# Substitutions in a nanobody against a phage tail assembly chaperone-like protein

The target is a phage tail assembly chaperone-like domain-containing protein from unclassified Caudoviricetes, possibly a single domain of it: MKTHIVNCKTGKSEIKDLTSEEISKVEEEKKLWNEKAFDRSMQRLRINRNNKLAETDFFSLSDVTMSSEMETYRQELRDITEGLTTVEQVEAVEFPAKPS

The starting binder is a 119-residue nanobody: QVQLVESGGGLVQAGGSLRLSCAASGSIIYIIRMGWYRQAPGKQRELVATISSGGRITYADSVKGRFTISRDNAKNTVYLQMNSLKPEDTAVYYCRHRLLTKYKYGPYWGQGTQVTVSS

The predicted pose of the binder on its target:
Amino acid sequence: MKTHIVNCKTGKSEIKDLTSEEISKVEEEKKLWNEKAFDRSMQRLRINRNNKLAETDFFSLSDVTMSSEMETYRQELRDITEGLTTVEQVEAVEFPAKPS
Amino acid sequence: QVQLVESGGGLVQAGGSLRLSCAASGSIIYIIRMGWYRQAPGKQRELVATISSGGRITYADSVKGRFTISRDNAKNTVYLQMNSLKPEDTAVYYCRHRLLTKYKYGPYWGQGTQVTVSS
Repeated sequence: MKTHIVNCKTGKSEIKDLTSEEISKVEEEKKLWNEKAFDRSMQRLRINRNNKLAETDFFSLSDVTMSSEMETYRQELRDITEGLTTVEQVEAVEFPAKPS
Repeated sequence: QVQLVESGGGLVQAGGSLRLSCAASGSIIYIIRMGWYRQAPGKQRELVATISSGGRITYADSVKGRFTISRDNAKNTVYLQMNSLKPEDTAVYYCRHRLLTKYKYGPYWGQGTQVTVSS
């Protein structure tokens, strides 16, 4: 990995290898940037999931009997984030179909 | 890529038992929920049982107390132990899983296995 430097006394540009410390810092910054993107994508997924749960909250009322299909749908929504570790995985999520 | 294959179906007399298996194969990262559905002739496909990765189980009312779902995560296999079988249980049984691959997180279906319960 290389960088351009300019010698302030001569005005000449030079190409120089990054030190081990500079390489480590670049890799750490890249990791943090990627982690924040994942957190944002997960937050968006949770919002969408919570909206879908809210659409069916009527069936969770104490005097309403919830079908096994609706119970399973809501469980799948609650579990939708399980096992996801990358932005690509989050973007590949297909929400379960709402039962009739 | 991903295949779900059911086995263990067959003909059995009322009051008997069968054990269904569904093995999942292919490039699977994670299986979030495993399940069984069935479809009798002329009827809509209906839920029978599901089990999540955390062990949360749901049964249809019609099978509670008679059927037991379990999973073996090491083999990516789900089982349905069906006891006290009735003619009304006659159907094609499908496994359905919600799982994560490189390109999709969503439902996958097996081809089905016939269960016939004679009176």

Numbering runs sequentially along each chain, with no antibody scheme. The target site combines helical residues (S68, E69, E71, T72, Q75, E76, D79, I80, Q89, A92) with loop residues (E82 to L84 and V93 to P96). It is acidic, with hydrophobic side chains at I80, L84, V93 and P96. The nanobody meets it with all three CDRs and framework residue L47.

Each round makes one or two substitutions in the template, the best design so far. Every structure here, and every gain, loss or tie, is a computational estimate rather than a measurement.

Round 1. Status of Y105V: predicted affinity falls below the template's. In CDR3, Y105 rests against target I80, L84 and V93 and hydrogen-bonds to the I80 backbone, while its main chain pairs with target A92 and E94. The variant cannot be placed reliably on the target. Valine is hydrophobic too, but probably too short to span this patch. The template is unchanged.

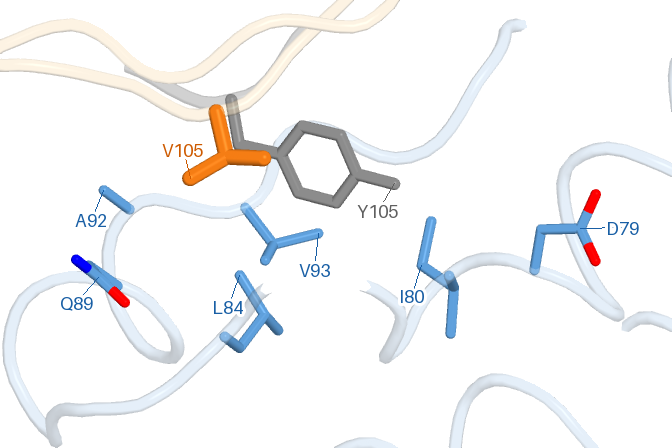
Y105V near target I80, L84 and V93, with the old side chain gray, the new one orange and target residues blue. Each close-up shows one of several predicted models, with close polar atoms joined by dashes; only those that persist from model to model count as bonds in the text.

Round 2. The I32F/R98Q mutant looks like a large step backward in predicted binding. I32, in CDR1, only grazes target D79 and E82. R98, in CDR3, lies against target E76 and P96, forms a salt bridge with E76 and hydrogen-bonds to the E94 backbone. No dependable binding mode emerges, and the added bulk at 32 cannot be separated from the lost charge at 98. Both are discarded.

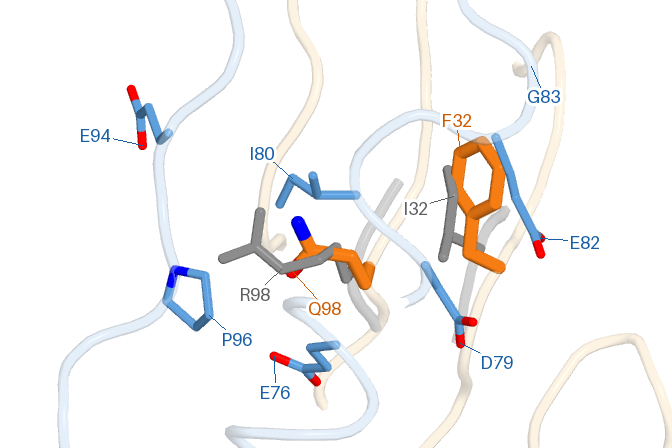
I32F/R98Q with target E76, D79, E82, E94 and P96.

Round 3. The R33S variant is expected to bind more strongly than the template. R33, in CDR1, contacts target Q75 and E76 and forms a salt bridge with D79; serine instead hydrogen-bonds to E76. In CDR2, T50 gains packing and a hydrogen bond with target T72, while T58 loses its bond to Q75. A small polar residue may let the nanobody settle better against the helix, outweighing the salt bridge. R33S enters the template.

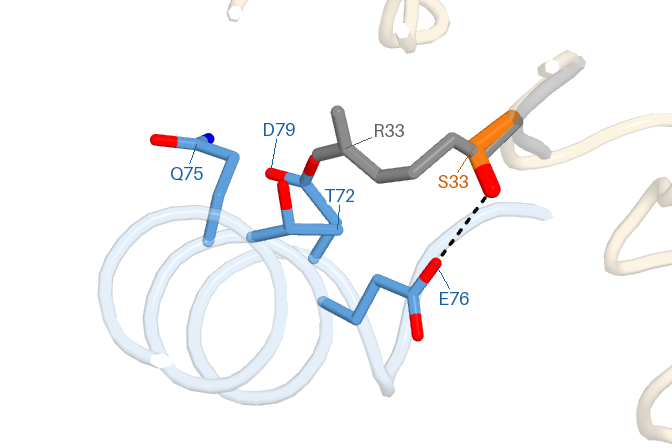
R33S beside target T72, Q75, E76 and D79.

Round 4. Status of L100M: computed affinity is diminished. L100, in CDR3, sits against target L84 and Q89. Methionine keeps these contacts and also reaches G83, but binder R98 loses its salt bridge to target E76. The longer, more flexible side chain may unsettle the loop, so an added contact need not be a gain. Leucine stays.

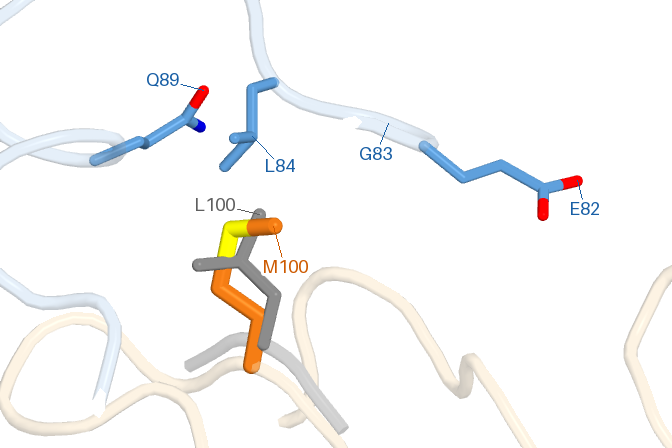
L100M beside target G83, L84 and Q89.

Round 5. Y30G/S52Y looks, in the model, like a major setback. Y30, in CDR1, hydrogen-bonds to target E82 and leans on E82 and G83, whereas S52, in CDR2, hardly reaches target Q75 and D79. The variant's placement is uncertain. Glycine removes a contacting ring and tyrosine may crowd the helix, so either could be responsible. Neither is kept.

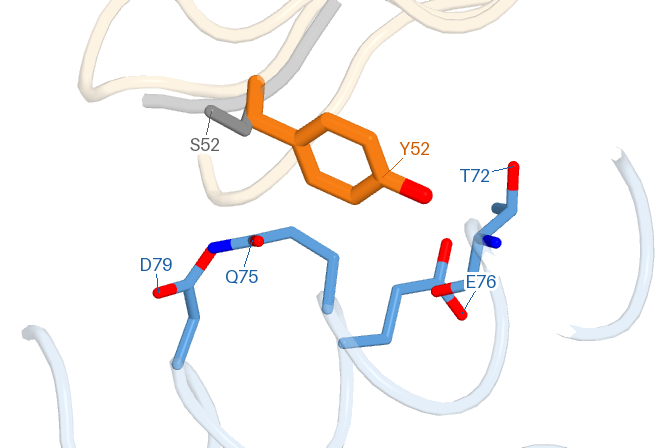
S52Y, with the variant laid onto the earlier design's pose, near target Q75 and D79.

Round 6. The Y105D variant is predicted to bind far more weakly than the template, and no reliable complex is obtained. Aspartate would replace the ring that covers target I80, L84 and V93 with a short, charged group. Burying that charge on a hydrophobic patch, with acidic residues nearby, is probably costly. Y105 stays.

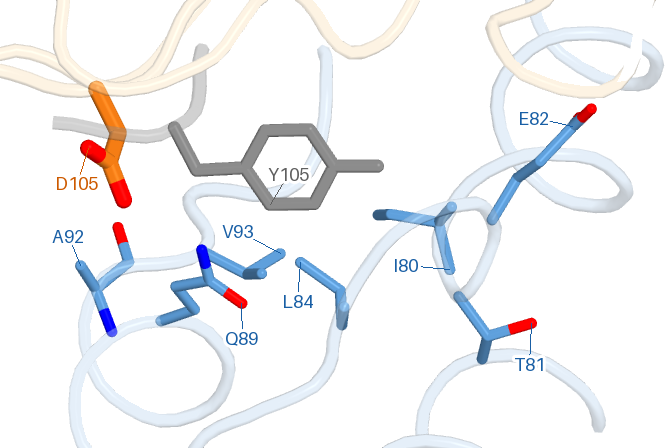
Y105D near target I80, L84 and V93.

Round 7. Status of R98K: predicted affinity drops sharply. The model finds no convincing orientation, although lysine preserves the positive charge. Arginine's broad, flat end may be what lets it lie against target E76 and P96 while bonding to the E94 backbone. Charge alone appears insufficient here, and lysine is rejected.

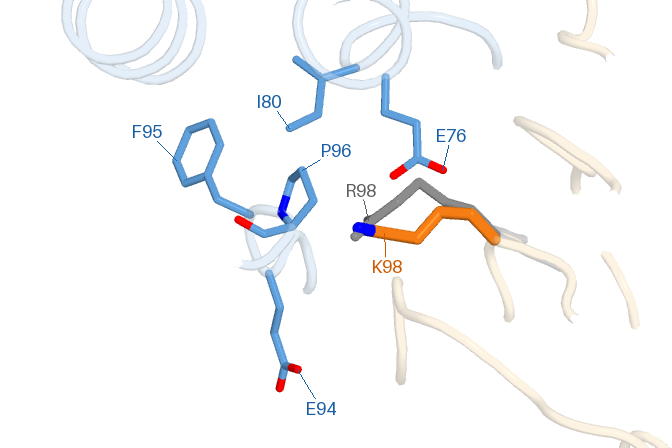
R98K near target E76, E94 and P96.

Round 8. The I32N mutant looks like an improvement in computed binding. Where isoleucine merely brushes target D79 and E82, asparagine hydrogen-bonds to the D79 backbone. A compact amide plausibly suits this polar spot better than a hydrocarbon, even though binder Y105 gives up its packing and hydrogen bond with target I80. I32N joins R33S in the template.

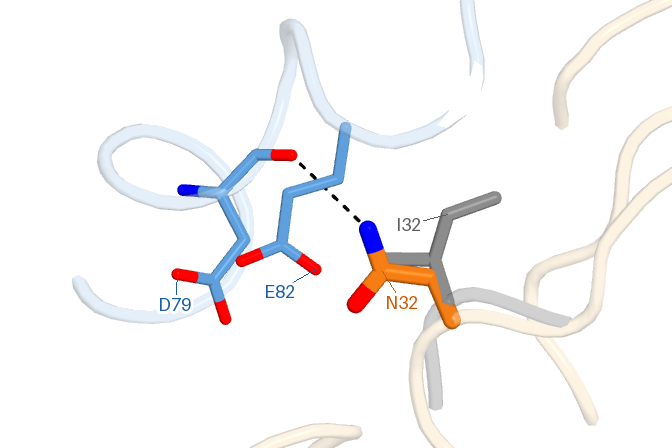
I32N beside target D79 and E82.

Round 9. Y30N/Y103Q is expected to bind much less well than the template. Asparagine at 30 loses the hydrogen bond to target E82 and only skims E82 and G83. Position 103, in CDR3, remains marginal to target A92. Binder Y105 regains packing with target I80 but loses a bond to the E82 backbone. Together with round 5, this points toward Y30, although neither round tests it alone. Both tyrosines stay.

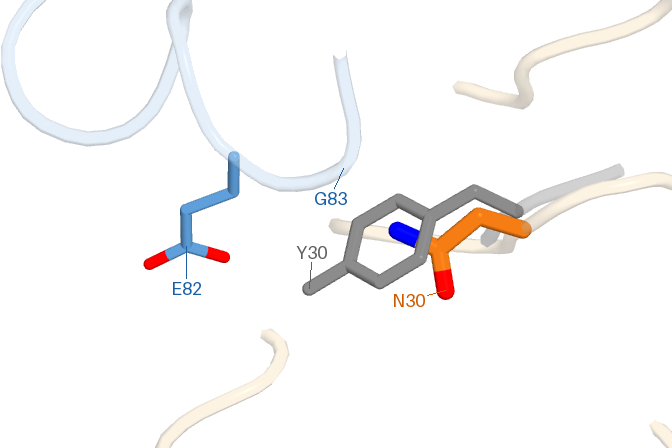
Y30N beside target E82 and G83.

Round 10. Status of T58N/R98Y: predicted affinity improves over the template. Tyrosine at 98 keeps arginine's contact with target E76 and its bond to the E94 backbone, and also packs against I80 and P96. Position 58 trades packing with target S68 and E71 for a hydrogen bond to T72. Binder N32 moves its backbone bond from target D79 to E76, and Y105 bonds to the I80 backbone again, while binder Y30 and S53 lose their bonds to target E82. The ring may fit this partly hydrophobic spot well, but the credit belongs to the pair. Both are carried forward.

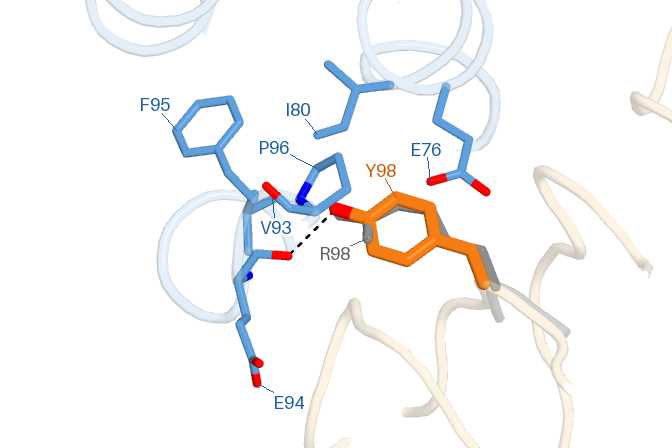
R98Y beside target E76, I80, E94 and P96.

Round 11. Honestly, the N32K mutant looks like a large step backward in modelled affinity. Lysine leaves target E76 to pack against D79, I80 and E82, bonding to the D79 and E82 backbones and forming a salt bridge with E82. Binder L47 and S53 gain hydrogen bonds too. These richer contacts do not explain the drop, though a long, charged side chain may be hard to accommodate here. N32 is retained.

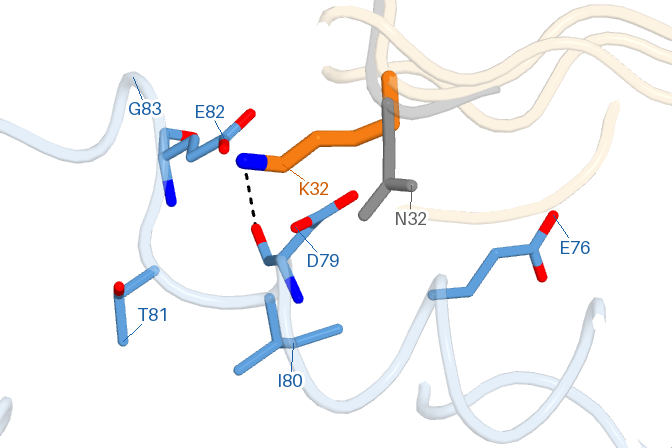
N32K among target E76, D79, I80 and E82.

Round 12. The I29V variant is predicted to bind on par with the template. Either side chain at this CDR1 position only grazes target G83 and Q89, so trimming a methyl group presumably costs little. With no clear gain, the template keeps I29.

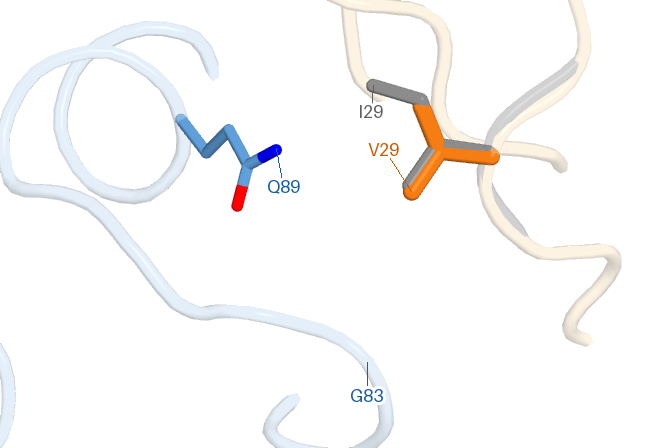
I29V near target G83 and Q89.

Round 13. Status of S33D: computed affinity is greatly diminished. Serine packs against and hydrogen-bonds to target E76, whereas aspartate finds no stable partner. The nanobody shifts, binder N32 loses its hold on E76, and R56 in CDR2 no longer rests on target Q75. Repulsion from E76 and nearby D79 is the likely cause, suggesting that small size alone is not enough at 33. Serine stays.

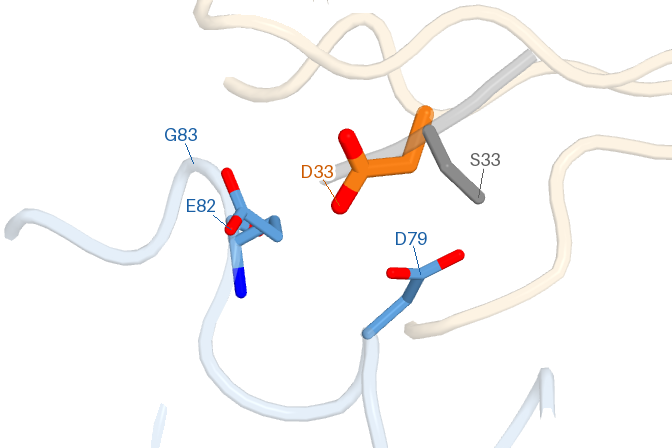
S33D, with the old binder laid onto the new pose, near target D79, E82 and G83.

Round 14. The Y105I mutant looks far worse in predicted binding. Isoleucine still touches target I80 and V93 and keeps the main-chain pairing with E94, but it loses L84, the bond to the I80 backbone and the pairing with A92. New contacts from binder Y30, L100 and K104 do not compensate. As with valine, a branched aliphatic side chain seems to lack the necessary reach. The substitution is dropped.

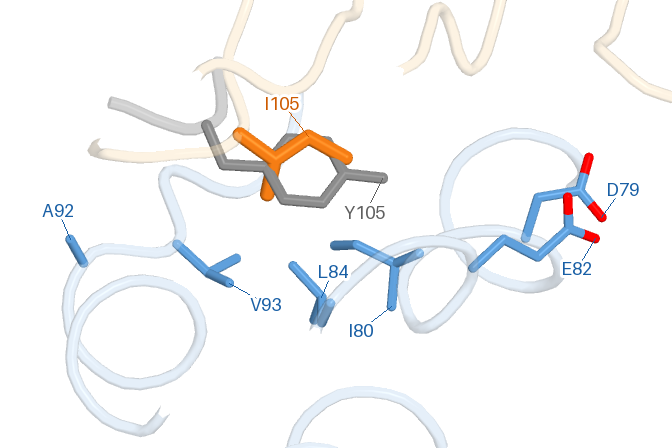
Y105I beside target I80, L84, A92 and V93.

Round 15. Y98V is expected to bind far more weakly than the template, and its position on the target cannot be established. Valine is probably too short to bridge target E76, I80 and P96, and it has no side-chain donor for the E94 backbone. Y98 is retained.

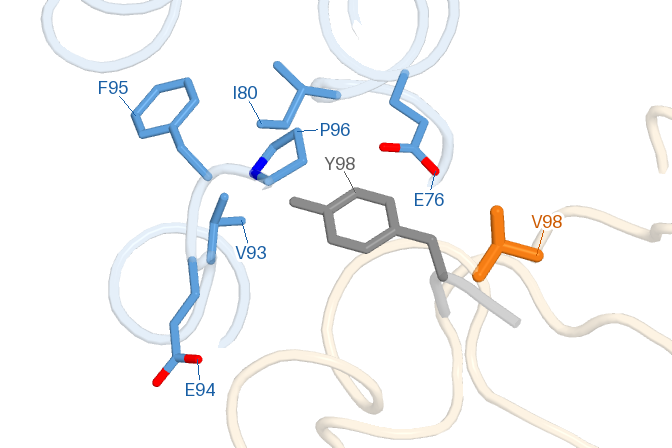
Y98V near target E76, I80, E94 and P96.

Round 16. Status of K104W/Y105M: predicted affinity is lower than the template's. Tryptophan packs against target E94, which lysine scarcely touches in this template. Methionine keeps target I80, V93 and the main-chain pairing, but loses L84 and the bond to the I80 backbone. That loss resembles round 14, although the tryptophan's share is unknown. Neither is adopted.

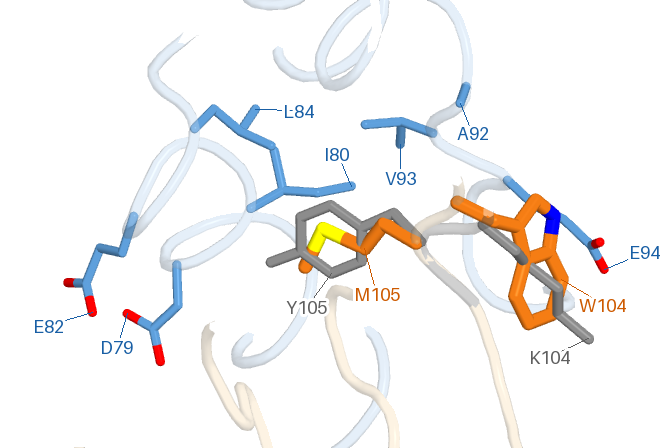
K104W/Y105M beside target I80, L84, V93 and E94.

Round 17. The N58K/Y98M mutant looks like a step backward in the calculations. Lysine swaps the hydrogen bond to target T72 for a salt bridge with E71, and binder Y59 gains a main-chain bond to target S68. Methionine holds target E76 and P96 but loses I80 and the E94 backbone bond. The losses at 98 may outweigh the new salt bridge, though the effects cannot be separated. The template stands.

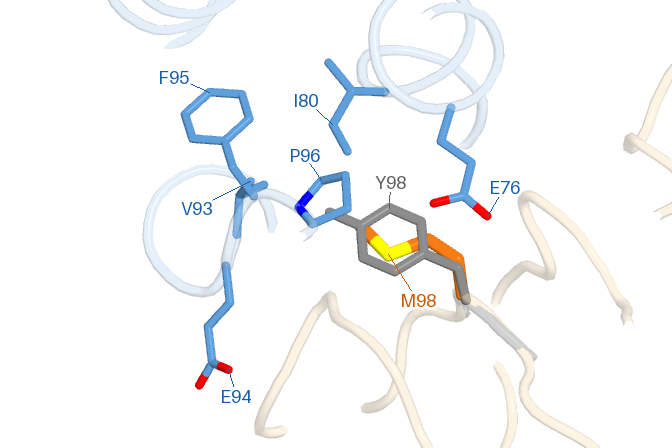
Y98M beside target E76, I80, E94 and P96.

Round 18. T50I/Y105F is predicted to bind much more weakly than the template. Each substitution keeps its packing but removes a hydroxyl: position 50 loses its hydrogen bond to target T72, and position 105 its bond to the I80 backbone. Binder L47 also leaves T72, while Y30 and S53 regain bonds to target E82. One or both hydroxyls probably matter, and both are kept.

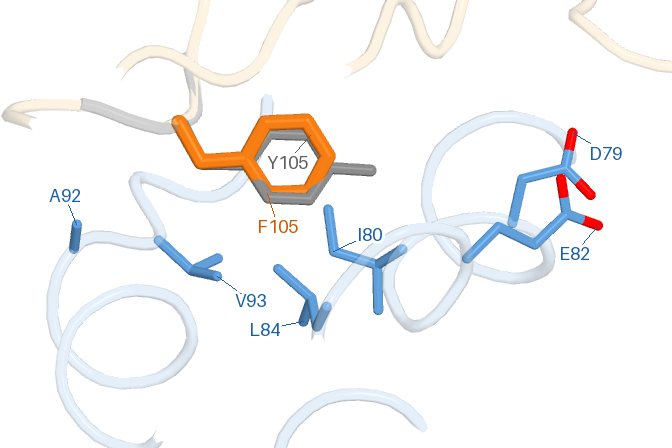
Y105F beside target I80, L84, A92 and V93.

The best design overall is the round 10 template, I32N/R33S/T58N/R98Y. It is predicted to bind far better than the starting nanobody, and its interface is modelled with confidence.

Its sequence is: QVQLVESGGGLVQAGGSLRLSCAASGSIIYINSMGWYRQAPGKQRELVATISSGGRINYADSVKGRFTISRDNAKNTVYLQMNSLKPEDTAVYYCRHYLLTKYKYGPYWGQGTQVTVSS

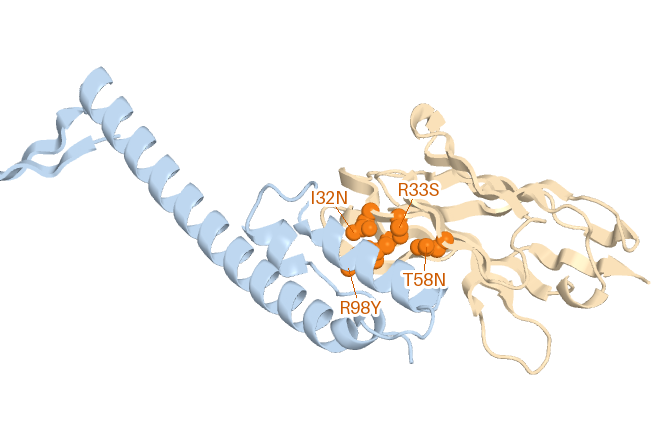
The whole final complex, with the target pale blue, the binder pale orange and side chains that differ from the start as orange spheres.

For this target, the predictions favor tyrosines at binder positions 98 and 105, which combine hydrophobic packing with hydrogen bonds to the target backbone. Y98 spans target E76, I80 and P96 and bonds to E94. Y105 covers I80, L84 and V93 and bonds to I80, while its main chain pairs with A92 and E94. Leucine is preferred over methionine at binder 100, and Y30 seems worth keeping against target E82 and G83, though it is only tested in pairs.

Along the helix, the predictions favor small, neutral hydrogen-bonding residues: binder N32 and S33 at target E76, and, on evidence from paired substitutions only, binder T50 and N58 at target T72. Binder L47 adds packing, and the untested R56 and R96 supply salt bridges to target E71 and E76.

The predictions argue against aspartate at binder 33 or 105, and against replacing tyrosine at 98 or 105 with an aliphatic residue. They also discourage adding positive charge simply because the site is acidic: serine outperforms arginine at 33, and asparagine outperforms lysine at 32, despite the salt bridges those longer residues make.